A nanobody against the tape measure chaperone

A phenylalanine in a loop of the tape measure chaperone was the landmark of this site, with the target's N-terminal stretch to one side and a largely hydrophobic helical face to the other. All structures and binding outcomes described here were computed, and none came from an experiment.

Target sequence: MTREQYLTLCESLGQAPDPALLPAELEDFPEIVRVGITIYNNLLDQYVPGDLPAYIGKDKSSLPVLFEIYAITELVEKEFILNIINIFDTKAVQASKKRIEQLGKKSKTKPTTKPHSRPGGK

Starting nanobody: QVQLVESGGGLVQPGGSLRLSCAASGFDFIVLAMGWYRQAPGKQRELVARFILFLLASYADSVKGRFTISGDNAKNTVYLQMNSLKPEDTAVYYCNAVITLVPNTNVPYDYWGQGTQVTVSS

Backbone model:
């Protein structure tokens, strides 16, 4: 949802906009940065299957098509957008790994301070 | 939820230096940009320096050559080294971050610090 779409929705509902829900304005960002974010968001997510699926980043196989659609022709531009994608993937993978580790610690940790679990012991 | 923690303001003589810092803390987010705006009494808030993706720095003309923005992407932290301070630099300095939340990375939001006073006077 863009800022304009949010403001239009608020007006149609007769509600004052909530500043905490107001989307950021990106018009003053360099165009290559805006395009890079758009390309990143159009890439497909990849997960290792399982009970706790681990995020492993974006599938980059569609990048040549996305570069063509967005008229990204120069190697320096392609390299810059790949850099953006790698920054985003690194953060997203780290967040997934941290969440899975926290869930693993929670399921493996037992309280040792309960009075009737064992005399003098644990 | 994301919070910005600012530090480094204070009182300094003309020609002096200060270093501001701002860290984005919380979970599951990507920083698109971080930087500082400033507001002097009776004036509009103005951009001072911005660090886009921890790669692209930009500055207001009035601070170029005197202020340097830098950052640590791993800590989601930016620093503003302010040298050769002038009385005209007196203002409240606000950290700003443009942040998107993981996994819903399609809509970025502005986050603001509480502000820190910088006073340059004899």
């Amino acid at each position: 949802m863009t800022r304009e779409q949010y403001l239009t929705l608020c007006e149609s509902l007769g509600q004052a906009p909530d500043p905490a829900l107001l989307p950021a304005e990106l018009e003053d960002f360099p165009e290559i940065v805006r395009v890079g974010i758009t390309i990143y968001n159009n890439l497909l997510d990849q997960y290792v299957p399982g009970d706790l699926p681990a995020y492993i980043g974006k599938d980059k196989s569609s990048l040549p098509v996305l570069f063509e659609i967005y008229a990204i022709t120069e190697l320096v531009e392609k390299e810059f957008i790949l850099n953006i994608i790698n920054i985003f993937d690194t953060k997203a993978v780290q967040a997934s790994k941290k969440r899975i580790e926290q869930l693993g610690k929670k399921s493996k940790t037992k309280p040792t301070t309960k009075p009737h679990s064992r005399p003098g012991g644990k | 939820q994301v919070q910005l923690v600012e530090s480094g303001g204070g009182l300094v003589q003309p020609g002096g230096s200060l270093r501001l810092s701002c860290a984005a803390s919380g979970f599951d987010f990507i920083v698109l940009a971080m930087g500082w705006y400033r507001q002097a009494p009776g004036k509009q808030r103005e951009l001072v320096a911005r660090f886009i993706l921890f790669l692209l720095a930009s500055y207001a003309d009035s601070v170029k050559g005197r202020f340097t923005i830098s950052g640590d992407n791993a800590k989601n932290t930016v620093y503003l080294q302010m040298n050769s301070l002038k009385p005209e630099d007196t203002a409240v300095y606000y950290c700003n971050a443009v942040i998107t939340l993981v996994p819903n990375t399609n809509v970025p939001y502005d986050y603001w610090g509480q502000g820190t006073q910088v006073t340059v006077s004899s």

Numbering is sequential along each chain and follows no antibody scheme. In the starting model, the target's Phe29 lay against nanobody residues Ala33, Arg50, Ile52 and Val98. CDR1 and CDR2 covered the target's helical Phe88, while CDR3 ran along its N-terminal stretch. Each mutant was made from, and compared with, the parent, meaning the best design up to that point.

F27Y in CDR1 was predicted to be harmless, leaving binding about the same. Either ring rested against the target's Lys98, and the hydroxyl found no partner. The parent kept Phe27.

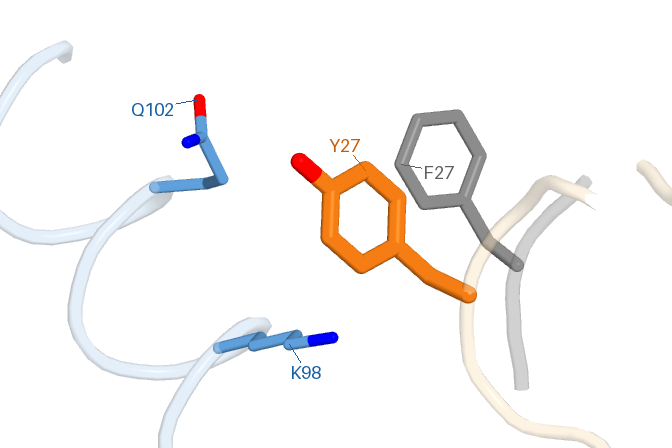
F27Y, with the old side chain in gray, the new one in orange, and the target's Lys98 and Gln102 in blue. Here and below, any dashes link polar atoms that lie close in one sampled model; the discussion ignores those that don't recur across predictions.

P108I/D110N in CDR3 improved predicted binding and became the parent. Ile108 gave up proline's backbone hydrogen bond to the target's Ala24 and lay against Glu25 and Leu26. Asn110 traded a salt bridge with the target's Arg3 for hydrogen bonds to the backbone of Met1 and Ala24, plus contact with Pro23. A neutral amide may suit this stretch of exposed backbone, though neither mutation was tested alone.

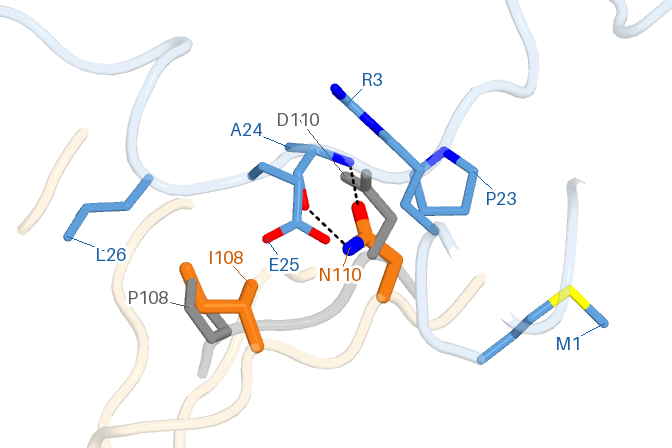
P108I/D110N beside the target's Met1, Arg3 and Pro23 through Leu26.

L55W/N110Y brought a large predicted loss. In CDR2, Trp55 stayed on the target's Phe80 but exchanged Ile87 for Asn83. Tyr110 preserved the hydrogen bonds, yet the nanobody's Val98, Tyr109 and Trp112 lost contacts along the N-terminal stretch. The added bulk may have disturbed the fit.

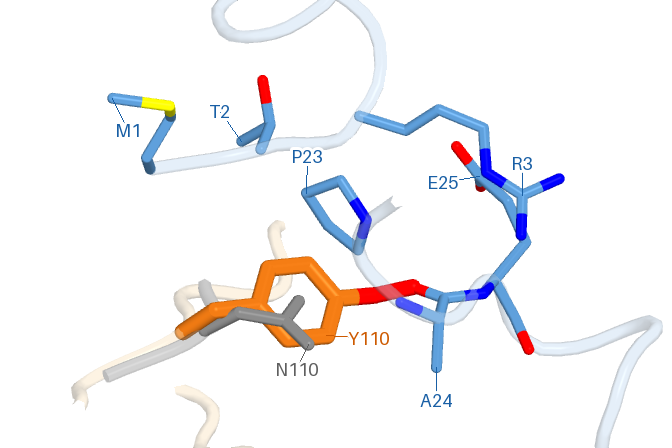
N110Y among the target's Met1 through Arg3 and Pro23 through Glu25.

A33G/L101G/V107P/I108G was predicted to diminish binding sharply. Gly33 lost alanine's contact with the target's Phe29, and Gly108 let go of Glu25 and Leu26. Nanobody positions 101 and 107 made little or no contact before or after. Lost packing and looser loops were plausible causes.

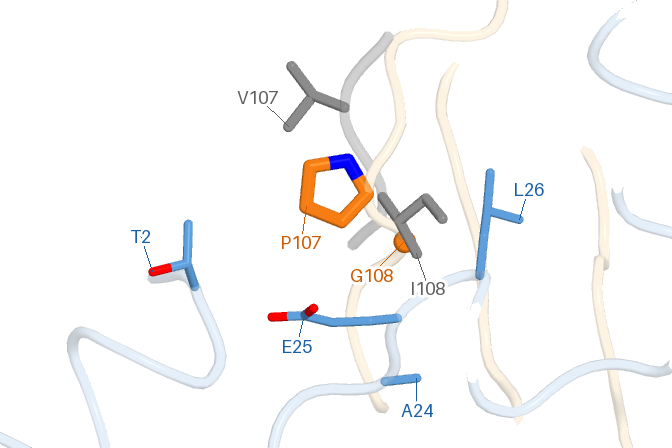
I108G and V107P near the target's Thr2, Ala24, Glu25 and Leu26.

With I52V/I108R, predicted binding was greatly reduced. Val52 remained on the target's Phe29 while moving from Pro30 to Val33, and Arg108 formed a salt bridge with Glu25. However, the nanobody's Asn110 lost its hydrogen bond to the target's Ala24, and its Asp28 lost a salt bridge to Arg99. The new charge pair apparently did not compensate.

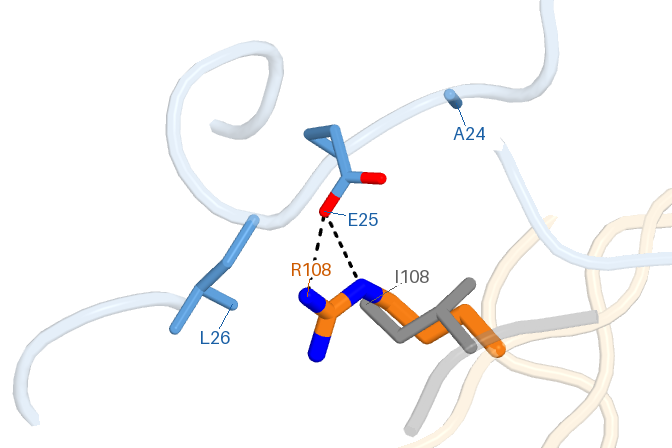
I108R with the target's Ala24, Glu25 and Leu26.

I30V/V98E/N106D/I108E was predicted to be very harmful. Val30 kept isoleucine's partners, and position 106 stayed out of contact. Glu98 placed a carboxylate against the target's nonpolar Ala24 and Phe29, while Glu108 only grazed the segment bearing its acidic Glu25. The nanobody's Asn110 also lost its bond to the target's Met1. Charge burial and repulsion could both have contributed.

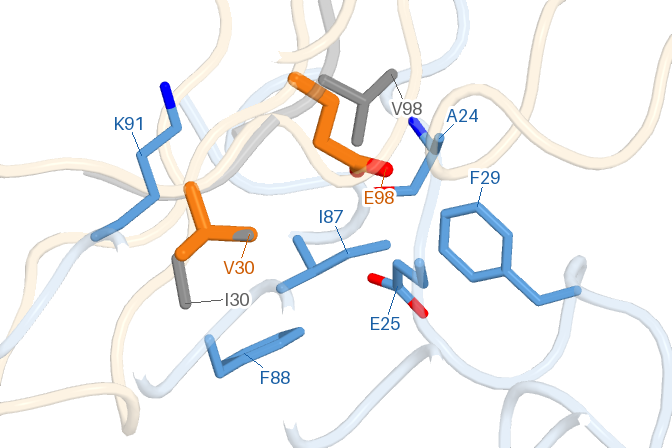
I30V and V98E with the target's Ala24, Phe29, Phe88 and Lys91.

I30K/Y109F reduced predicted binding. In CDR1, Lys30 stayed on the target's Phe88 but left Lys91 for Tyr40, perhaps because the two lysines repelled each other. Phe109 met the target's Thr2 as tyrosine had, while the nanobody's Thr105 came away from Phe88.

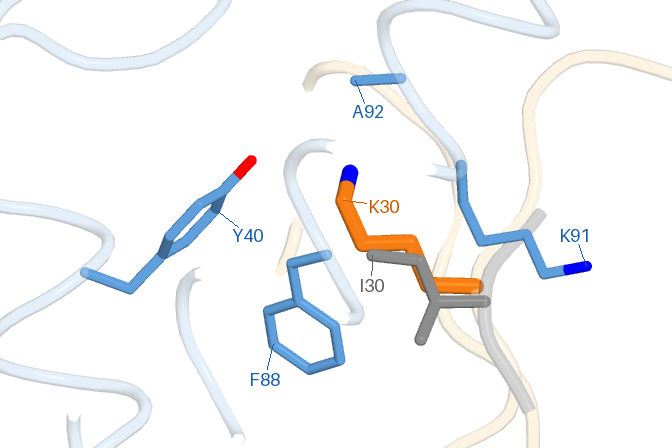
I30K beside the target's Tyr40, Phe88, Lys91 and Ala92.

L55V/L56V in CDR2 gave a steep predicted loss. Both valines still met the target's Phe80, but position 55 no longer reached Ile87. Leucine's length may matter on this helix, although so small a change in contacts hardly explained the size of the loss.

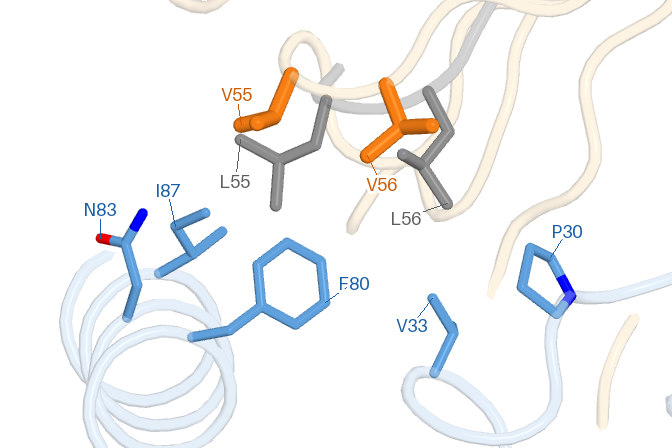
L55V/L56V with the target's Pro30, Phe80, Asn83 and Ile87.

L32R/L53F/I108P/N110Q was predicted to diminish binding severely. Arg32 brought a charge beside the target's Phe29 and lost Phe88. Pro108 withdrew from the target's Glu25 and Leu26, and Gln110 bonded to the backbone of Leu22 in place of Met1 and Ala24. Phe53 spread further over the helices, reaching Ile37 and Ile87, but that evidently did not offset the rest.

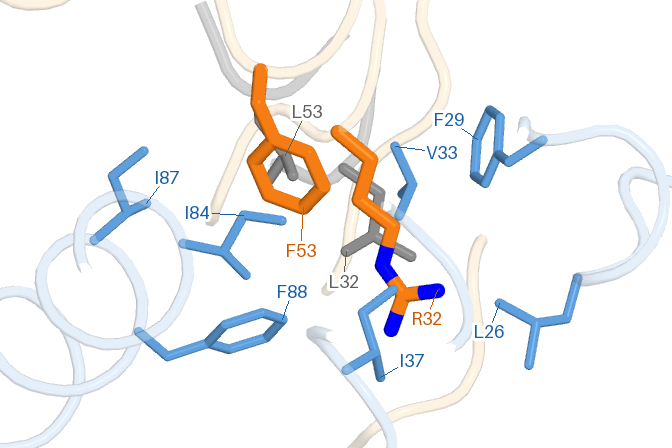
L53F and L32R among the target's Phe29, Val33, Ile37, Ile84, Ile87 and Phe88.

I30T was predicted to be helpful and was carried forward. Threonine kept isoleucine's contacts with the target's Phe88 and Lys91, and the nanobody's framework Asn73 gained one with Ile87. A smaller, partly polar side chain may fit better where an aromatic ring borders a lysine, though no new hydrogen bond appeared.

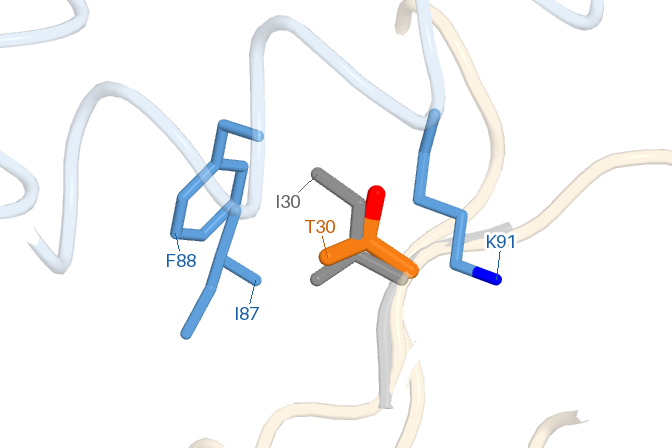
I30T next to the target's Ile87, Phe88 and Lys91.

F27G/L53V/L56M/Y109E produced a predicted gain and became the parent. Met56 kept the target's Phe80 and also reached Pro30, a span that may suit its long, flexible side chain. Val53 only brushed the helices that leucine had pressed against, while Gly27 skimmed the target's Lys98 and Glu109 its Met1 and Thr2. These contacts did not clearly explain the gain, and no single mutation could be credited.

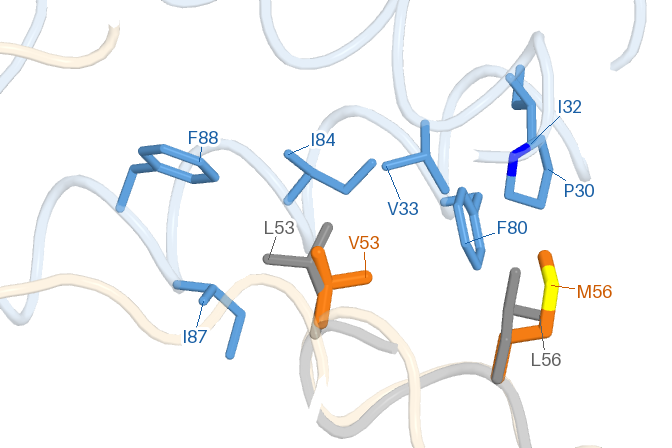
L53V and L56M with the target's Pro30, Val33, Phe80, Ile84 and Phe88.

For L55G/V98I/T105N/N110I, predicted binding was greatly reduced. The complex could not be modelled reliably, so the new contacts were unknown. In the parent, Leu55 had met the target's Phe80, Val98 its Phe29, Thr105 its Asn41, and Asn110 its Met1 and Ala24. Altering so much of the interface together was probably too disruptive.

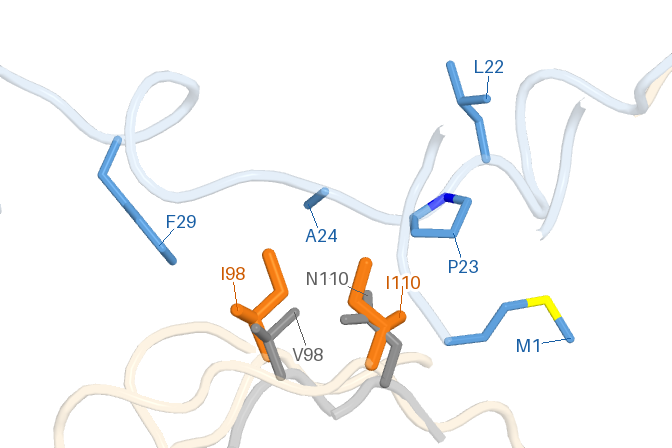
N110I and V98I with the target's Met1, Pro23, Ala24 and Phe29.

I52M/N110V was predicted to be harmful. Met52 held the target's Phe29 and Pro30 but lost Val33. Val110 made only glancing contact with the target's Ala24 and none of asparagine's hydrogen bonds, which seemed the likelier cause.

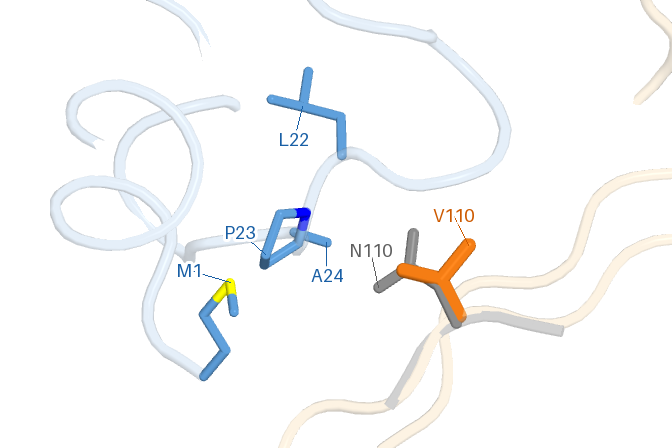
N110V near the target's Met1, Leu22, Pro23 and Ala24.

Y111F in CDR3 left predicted binding essentially unchanged and was not kept. Either ring just grazed the target's Met1. The nanobody's Thr105 lost its hold on the target's Asn41 and Phe88, suggesting that those contacts were dispensable.

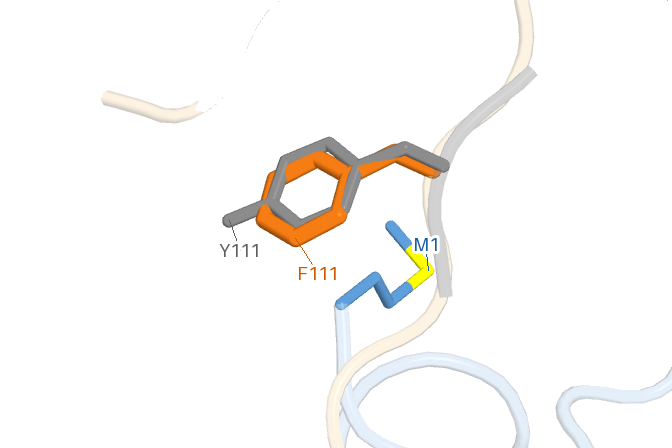
Y111F beside the target's Met1.

L32F in CDR1 led to a predicted loss. The ring retained leucine's contacts with the target's Phe29 and Phe88 and added Ile37, so contacts alone did not explain the result. The space between the two target rings may simply fit leucine better.

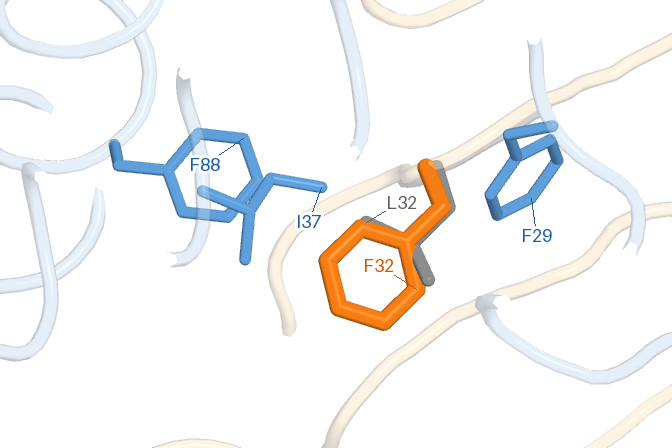
L32F with the target's Phe29, Ile37 and Phe88.

F29E/L55E was predicted to diminish binding. The nanobody's own Phe29 had only brushed the target's Lys91, and its replacement made no lasting contact. Glu55 added a hydrogen bond to the target's Asn83 but set a charge against Phe80. That may have been costly, as may removing a ring that supported CDR1, since the neighboring Thr30 came away from the target's Lys91.

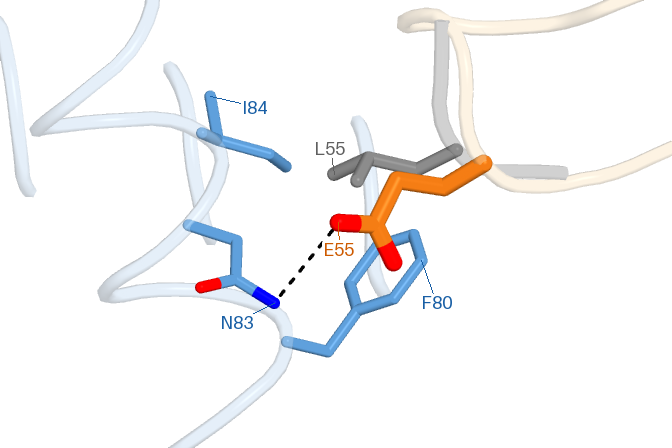
L55E beside the target's Phe80, Asn83 and Ile84.

The best design was therefore F27G/I30T/L53V/L56M/P108I/Y109E/D110N. Its predicted binding was greatly improved over the start, and its interface was modelled with confidence.

Final nanobody: QVQLVESGGGLVQPGGSLRLSCAASGGDFTVLAMGWYRQAPGKQRELVARFIVFLMASYADSVKGRFTISGDNAKNTVYLQMNSLKPEDTAVYYCNAVITLVPNTNVIENYWGQGTQVTVSS

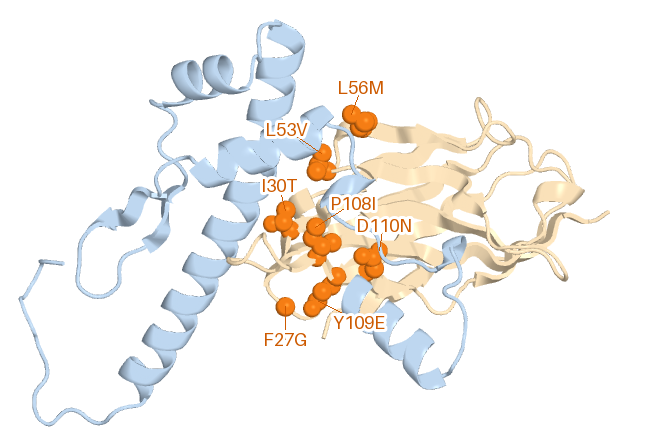
The final complex, with the target in pale blue, the nanobody in pale orange and the side chains that differ from the start as orange spheres.

The predictions favored a binder that surrounded the target's Phe29 with modest aliphatic side chains, namely Leu32, Ala33, Ile52 and Val98. On the helical face, they favored Thr30 beside the target's Phe88 and Lys91, and the longer nonpolar Leu55 and Met56 over its Phe80. In CDR3, they favored Ile108 against the target's Glu25 and Leu26, and Asn110 bonded to the backbone of its Met1 and Ala24. Of these preferences, only those at 30 and 32 rested on single mutations.

The changes to avoid, mostly judged from combined mutants, were charges at nanobody positions 30, 32, 55, 98 and 108, aromatic bulk at 32 or 55, shortening at 33, 55 or 108, and replacement of Ile52 or Asn110. An extra contact or salt bridge was no guarantee of better predicted binding.